User: How does this antibody Fv sit on its target, mitochondrial glutaredoxin-2?

Target: MSSKKLDLVKKLIESDFVVIFSKTFCPHCNVTKNIFEDIDQNFTAIELDRRKDCEEIQKVLKRITGARTVPRVFVNGVFIGGASDVKELYENGDLLKYLNNYNRT

Starting design: VH: DVQLVESGGGLVQPGGSRKLSCAASGFDFDEYDMHWVRQAPEKGLEWVAYISDEGDEKYYADTVKGRFTISRDNPKNTLFLQMTSLRSEDTAMYYCARDQQLVINTYGIMDVWGAGTTVTVSS VL: DIQLTQSPASLAVSLGQRVTISCRASESNSEDANKYMQWYQQKPGQPPKLLIYAALVLISGVPARFSGSGSGTDFSLNIHPVEEDDIAMYFCQQSASFPITFGGGTKLEIK

Co-folded model of the target and the binder:
């Protein structure tokens, strides 16, 4: 992959252990953030609606994850899903298992 | 609908040549890395070759290196595998597959496959 | 080259039972090994279908009765409860380095 915008999105994904591509007004994004807060997991939220390059980043997210919708959630560079996927992992007790499994500490 | 359709297989004699095609539709083909993977009759899967989205990086399995060439024509949404010096052990179903970067900086997560085309090398 | 050894080569189970398929890698990227293991299902006469990537993550639309586990060199695919639709070959595959390699496959049958 050789796109400048792809390289930017990869750097954003690498900026923290948990990275959530989000929009500030999105209820699904807020539910997802609350889930990570509930399990005491730090994260970085990339608020796309506060960026000039919002559309370009969502295009890259569609290419690498299959959808441009928010939230898009990454753990140590692994795409783990959107809001419904994270909620399902949380409710069935698997979210901590995923976080521990991809942990680098 | 995302779809990959292979063609160009058939019967060929040892030492012969054949060029396989893979027609892509339903997605922006020029944005995806691609693979060829083969499966001998009643056998497992063997990765054959990789090509980057721009066509500037290519990798081959040792079993085909020097005999097979992967290429692409992005304006025509088509992937190719040029096969030369064919041997009986090259007899297989050949699949093209799309690389999806669900883990960043990783190659080989193959999320969409074609139905395959059969190459039979027989004297 | 990373070689993948699957076991068993084949098995037959009753509907509703649990199946575990093992995949062992010849070497490990120990810090991030889980990021690079995939599982595919191949039904008779069909191409492979991606089920799981990064050892654990289910592809959208794959039933929750499929799950992955493992780290280091030892990985597993679990199916519980087994359904008739699960009759297939199953392959593990590593994406840690070129050449990309697959396990030898496991044939699942229903008694």
């Amino acid at each position: 992959m050789s796109s400048k915008k792809l390289d930017l999105v990869k750097k954003l994904i690498e900026s923290d252990f948990v990275v959530i591509f989000s929009k500030t007004f999105c209820p699904h994004c807020n539910v997802t953030k609350n889930i990570f807060e509930d399990i005491d997991q730090n994260f970085t939220a990339i608020e796309l609606d506060r960026r000039k390059d919002c559309e370009e980043i969502q295009k890259v997210l569609k290419r690498i994850t299959g959808a441009r919708t928010v939230p898009r959630v990454f753990v140590n560079g692994v795409f783990i899903g959107g809001a419904s996927d994270v909620k399902e992992l949380y409710e069935n007790g698997d979210l901590l298992k995923y976080l521990n499994n991809y942990n680098r500490t | 609908d995302v779809q990959l359709v292979e063609s160009g297989g058939g019967l060929v004699q040892p030492g012969g040549s054949r060029k396989l095609s893979c027609a892509a539709s339903g997605f922006d083909f020029d944005e995806y890395d691609m693979h060829w993977v083969r499966q001998a009759p009643e056998k497992g899967l063997e990765w054959v070759a990789y090509i980057s989205d721009e066509g500037d990086e290519k990798y081959y399995a040792d079993t085909v290196k020097g005999r097979f060439t992967i290429s692409r024509d992005n304006p025509k949404n088509t992937l190719f595998l040029q096969m030369t010096s064919l041997r009986s052990e090259d007899t297989a179903m050949y699949y093209c597959a799309r690389d999806q970067q669900l883990v960043i900086n990783t190659y080989g997560i193959m999320d969409v496959w074609g139905a395959g085309t059969t190459v039979t090398v027989s004297s | 080259d990373i070689q993948l050894t699957q076991s068993p080569a084949s098995l037959a189970v009753s509907l509703g039972q649990r199946v575990t398929i093992s995949c062992r890698a010849s070497e490990s990227n120990s810090e991030d090994a889980n990021k690079y293991m995939q599982w595919y299902q191949q039904k008779p006469g069909q191409p492979p279908k991606l089920l799981i990537y990064a050892a654990l993550v289910l592809i959208s639309g794959v039933p929750a009765r499929f799950s992955g586990s493992g780290s280091g060199t030892d990985f597993s695919l679990n199916i519980h409860p087994v359904e008739e639709d699960d009759i297939a070959m199953y392959f593990c595959q590593q994406s840690a380095s070129f050449p990309i390699t697959f396990g030898g496959g496991t044939k699942l049958e229903i008694k």

Expert: The structures and binding effects are computed, not measured, and may be mistaken. Numbering is sequential along each chain; H: and L: mark the heavy and light chains, and unprefixed residues are the target's.

In CDR-H3, H:L102 and H:I104 form backbone hydrogen bonds with F79 and G77. H:V103 rests on V78, H:I104 lies against K10, I13 and E14, and H:N105 bonds to K10 and E14. H:E31, H:Y32 and H:D53 engage R63. The light chain covers V78, I80, Y98, N101 and Y102, with framework residue L:Y53 bonding to the F79 backbone.

User: Does binding improve with D to E at position H:53 and L to Q at position H:102?

Expert: No, predicted binding declines. The R63 salt bridge and F79 backbone bond survive, but H:Y32 and H:Q101 lose hydrogen bonds to R63 and K10, respectively. Either mutation could be responsible.

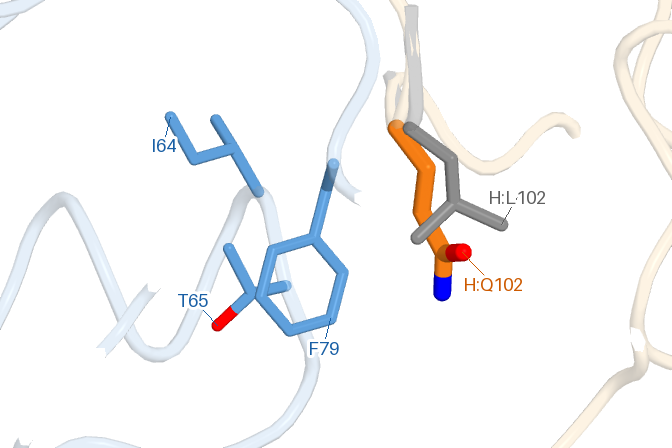
L to Q at position H:102 near I64, T65 and F79, with the old side chain gray, the new orange and target residues blue. Only one of the repeated predictions is pictured each time, with dashes for its possible hydrogen bonds; the discussion ignores those that don't recur across predictions.

User: Would Y to F at position H:32 with E to P at position L:31 be a gain or a loss?

Expert: A predicted gain, giving the best design so far. The contacts don't explain it: H:F32, lacking the hydroxyl, loses its bond to the R63 backbone, as does H:Q100, while L:31 still only grazes R104.

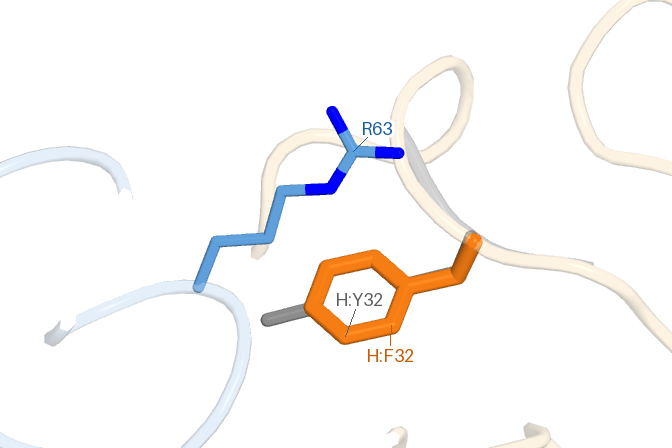
Y to F at position H:32, beside R63.

User: Do F to V at position H:32 and L to D at position H:102 make it stick better?

Expert: No, predicted binding is far worse, and the mutant cannot be placed reliably. H:L102 lies against T65 in the best design so far, and burying a charge there may be costly.

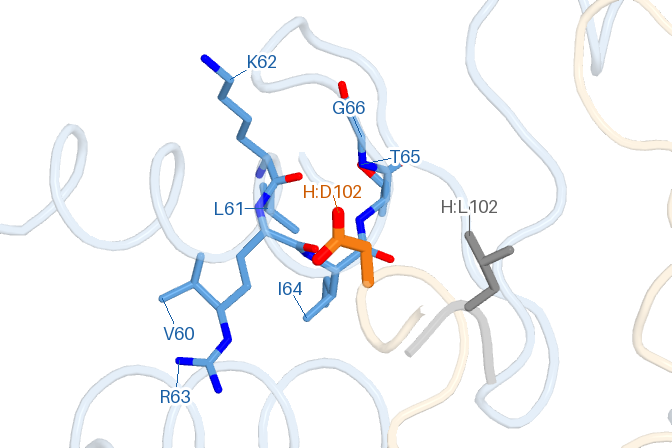
L to D at position H:102, laid onto the earlier pose near R63, I64 and T65.

User: Is binding gained or reduced with L to F at position H:102 and D to N at position L:32?

Expert: Gained, in the prediction, and both carry forward. H:F102 keeps leucine's contacts and also leans on F79, plausibly helped by its broad ring. L:N32 still only brushes N76 and R104. Elsewhere, L:P31 meets T105, and the L:G68 and L:G70 backbones bond to K97 and N101, so either chain may contribute.

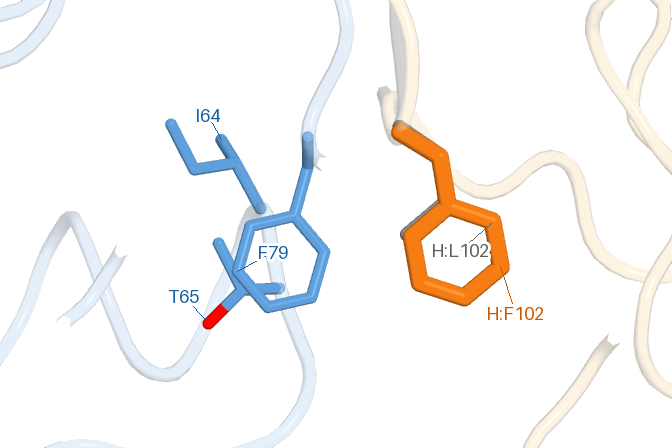
L to F at position H:102, near I64, T65 and F79.

User: True or false: with F to R at position H:102 and I to V at position H:104, it binds less well than the best design so far.

Expert: True, it is predicted to bind far less well. The backbone bonds hold, but arginine loses the ring's packing against T65 and F79, and the shorter valine loses K10. The light chain also sheds bonds to N101.

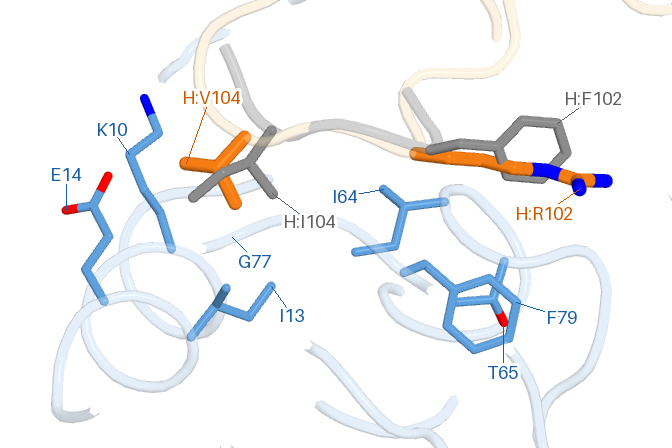
F to R at position H:102 and I to V at position H:104, with K10, I13, T65 and F79.

User: Is Y to R at position H:107 with N to G at position L:34 enhancing, neutral or detrimental?

Expert: Enhancing, as modelled, and both are kept. Neither residue at H:107 holds a steady target contact. Glycine gives up asparagine's bonds to N101 and most contact with N101 and Y102, and L:G70 loses its N101 bond, while L:N32 gains one to the Y102 backbone. Glycine may let CDR-L1 settle differently, but the cause is unclear.

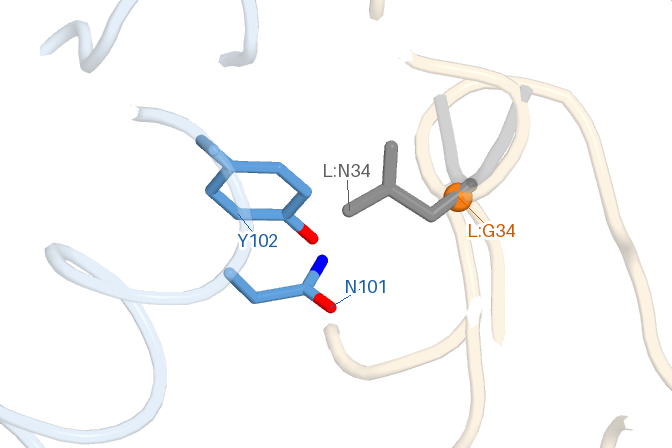
N to G at position L:34, beside N101 and Y102.

User: Does binding improve with F to Q at position H:32 and Y to W at position L:53?

Expert: No, computed binding declines. Glutamine bonds to the R63 backbone, and tryptophan keeps the F79 bond while adding packing there. L:N32 loses its Y102 bond, but otherwise the contacts offer little explanation.

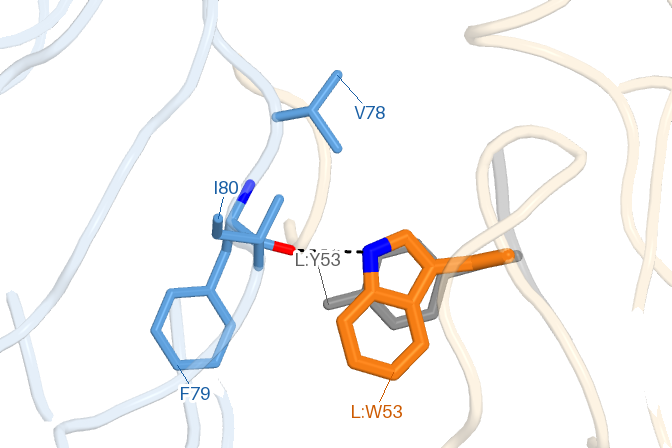
Y to W at position L:53, near V78, F79 and I80.

User: Would P to G at position L:31 with L to T at position L:56 be a gain or a loss?

Expert: A large predicted loss, with no dependable binding arrangement. L:P31 normally meets T105, and L:L56 nestles against Y98, N101 and Y102. Smaller, polar threonine probably covers those aromatics poorly, and glycine may loosen CDR-L1.

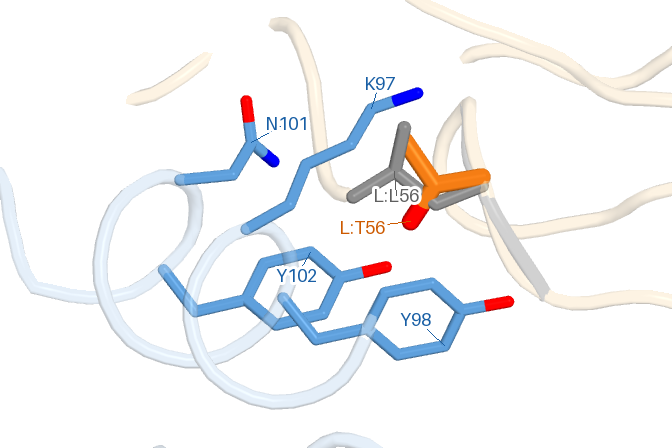
L to T at position L:56, laid onto the earlier pose near Y98, N101 and Y102.

User: Do F to S at position H:102 and I to V at position H:104 make it stick better?

Expert: No, modelled binding worsens. Serine bonds to the I64 backbone but gives up packing against T65 and F79. Valine keeps isoleucine's contacts and adds K10, although H:Q101 loses its K10 bond. The missing ring seems the likelier cause.

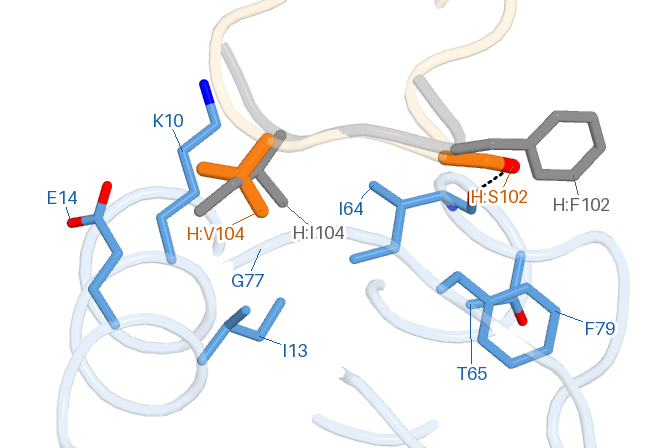
F to S at position H:102 and I to V at position H:104, with K10, I13, I64 and F79.

User: Is binding gained or reduced with E to Y at position H:31 and Y to L at position L:53?

Expert: Reduced, by prediction. H:Y31 keeps the R63 contacts and reaches M1, but leucine has no hydroxyl to bond with the F79 backbone. That loss may outweigh the added contact.

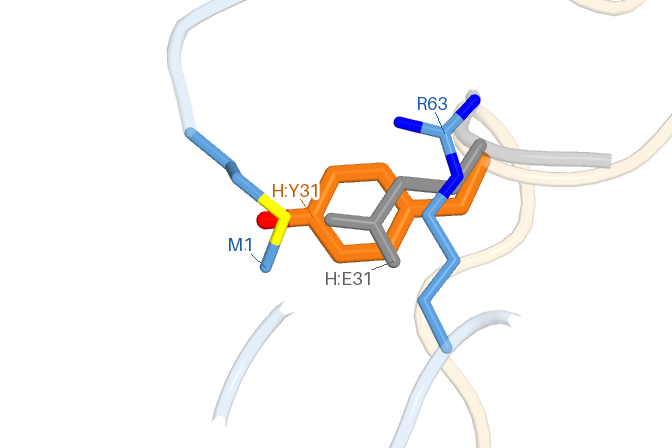
E to Y at position H:31, beside M1 and R63.

User: True or false: I to G at position H:104 with Y to I at position L:53 weakens binding.

Expert: True, and the predicted drop is large. Glycine keeps the G77 backbone bond but has no side chain to cover I13, E14 and G77, while L:I53 loses the F79 bond. New heavy-chain contacts with I64 apparently cannot compensate.

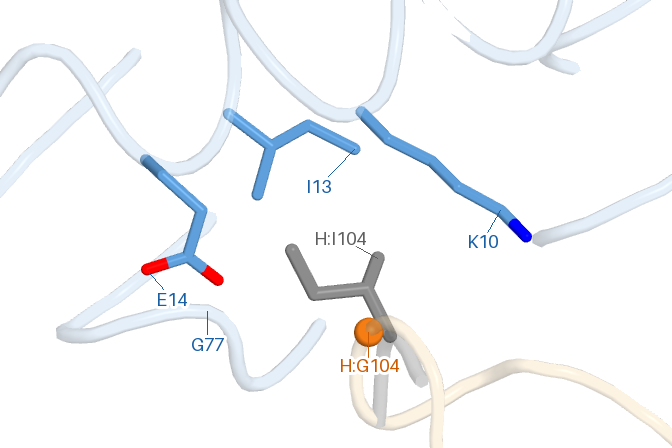
I to G at position H:104, near K10, I13, E14 and G77.

User: How would you classify F to H at position H:102 with N to F at position H:105?

Expert: Detrimental to predicted affinity. Histidine preserves the ring contacts and adds a bond to the I64 backbone. H:F105 lies against K10 and E14 without asparagine's hydrogen bonds, and H:I104 loses E14. Those charged target residues may prefer a polar partner.

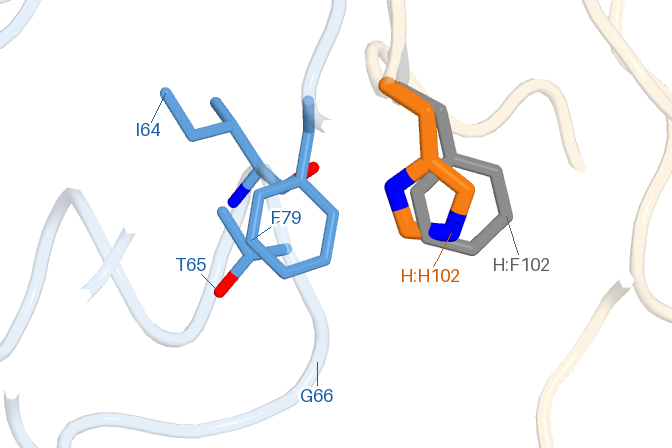
F to H at position H:102, near I64, T65 and F79.

User: Does binding improve with F to L at position H:32 and D to E at position H:53?

Expert: No, predicted binding is on a par, so neither is adopted. Leucine, like phenylalanine, only skims R63, and glutamate preserves the salt bridge. L:N32 loses its Y102 bond and L:A54 its V78 contact without evident cost.

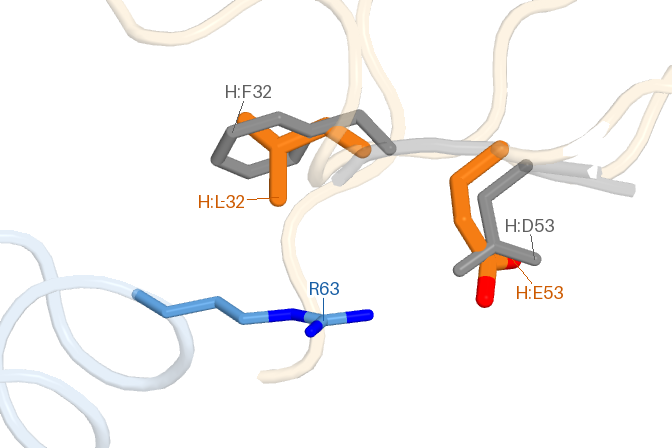
F to L at position H:32 and D to E at position H:53, around R63.

User: Would K to I at position L:35 with Y to L at position L:53 be a gain or a loss?

Expert: A large computed loss, leaving the pose uncertain. L:K35 normally lies across V78 and Y102 and bonds to the N76 backbone, while L:Y53 bonds to that of F79. Neither replacement side chain can donate a hydrogen bond, which may explain it.

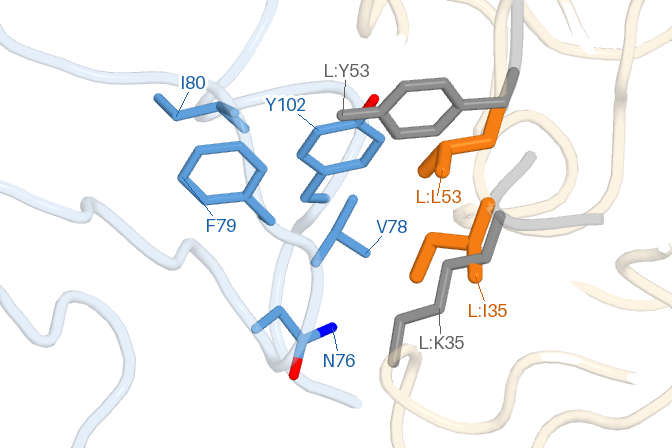
K to I at position L:35 and Y to L at position L:53, with N76, V78, F79 and Y102.

User: Do D to E at position H:53 and V to P at position H:103 make it stick better?

Expert: No, binding is expected to be much worse, and no trustworthy pose emerges. Glutamate keeps the R63 salt bridge in other mutants, so suspicion falls on proline. It replaces the valine resting on V78 and could distort the backbone pairing on either side.

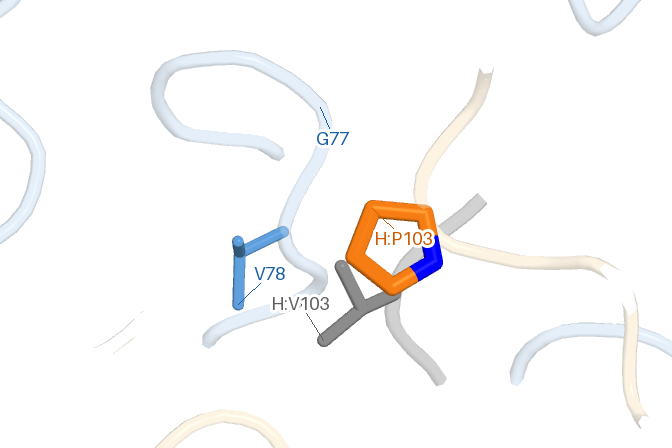
V to P at position H:103, beside G77 and V78.

User: Is binding gained or reduced with F to W at position H:102 and Y to I at position L:53?

Expert: Reduced, as modelled. Tryptophan keeps phenylalanine's contacts and adds a bond to the T65 backbone. However, L:I53 loses the F79 bond and L:N32 its Y102 bond, so the larger ring may not be at fault.

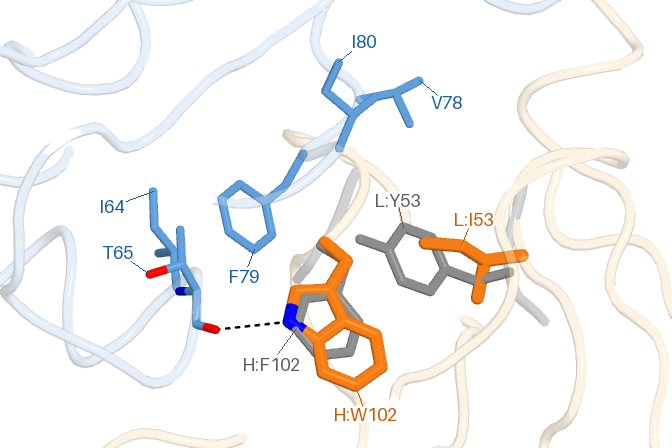
F to W at position H:102 and Y to I at position L:53, with T65, V78 and F79.

User: True or false: E to I at position H:31 with L to I at position L:58 weakens binding.

Expert: False, it is predicted to bind about as well, and the best design so far stands. H:31 bonds to R63 through its backbone, and isoleucine preserves both that bond and the packing. L:58 stays at the fringe of Y98.

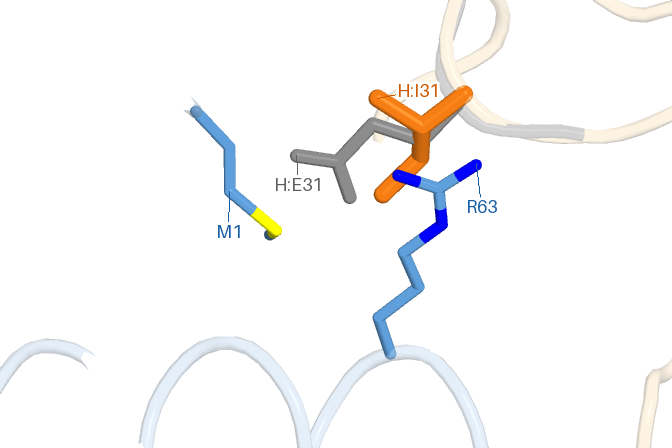
E to I at position H:31, near M1 and R63.

User: Is I to H at position H:104 with Y to V at position L:53 enhancing, neutral or detrimental?

Expert: Strongly detrimental, by prediction. Histidine keeps isoleucine's contacts, reaches K10 and bonds to E14, but L:V53 loses the F79 bond and H:Q101 its K10 bond. A polar ring may also suit the surface around I13 poorly.

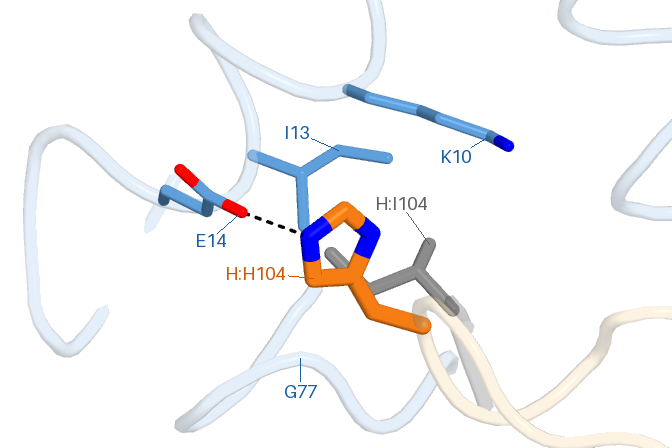
I to H at position H:104, near K10, I13, E14 and G77.

User: Which design is best overall?

Expert: The one carrying H:F32, H:F102, H:R107, L:P31, L:N32 and L:G34. It is predicted to bind far better than the start, with a confidently modelled interface in which L:N32 and L:S71 also bond to R104.

Final design: VH: DVQLVESGGGLVQPGGSRKLSCAASGFDFDEFDMHWVRQAPEKGLEWVAYISDEGDEKYYADTVKGRFTISRDNPKNTLFLQMTSLRSEDTAMYYCARDQQFVINTRGIMDVWGAGTTVTVSS VL: DIQLTQSPASLAVSLGQRVTISCRASESNSPNAGKYMQWYQQKPGQPPKLLIYAALVLISGVPARFSGSGSGTDFSLNIHPVEEDDIAMYFCQQSASFPITFGGGTKLEIK

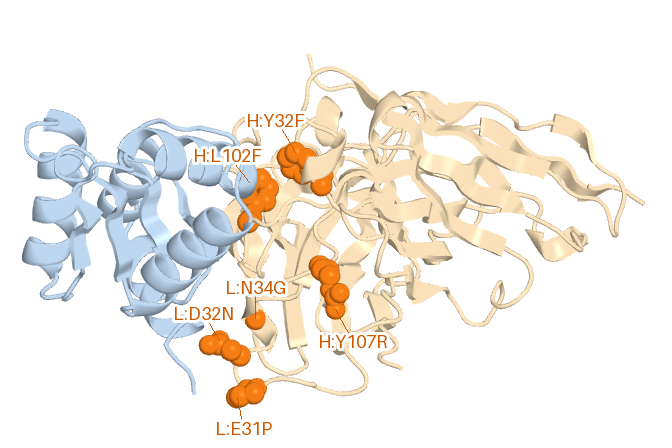
The final complex, with the target pale blue, the binder pale orange and side chains that differ from the start as orange spheres.

User: What does this target want from a binder?

Expert: The mutations come in pairs, so individual preferences are inferred. The predictions favor a CDR-H3 backbone paired with G77 and F79, with phenylalanine at H:102 against T65 and F79, valine at H:103 on V78, isoleucine at H:104 against I13, and a polar H:105 for K10 and E14. Either acid at H:53 can engage R63, while H:31 and L:58 appear more tolerant.

On the light chain, they favor tyrosine at L:53 and lysine at L:35 to bond with the target's backbone, leucine at L:56 against Y98 and Y102, and a CDR-L1 with L:P31, L:N32 and L:G34. They disfavor charged or small polar residues at H:102, proline at H:103, shrinking H:104 and aliphatic residues at L:53. Extra hydrogen bonds alone do not ensure better predicted binding.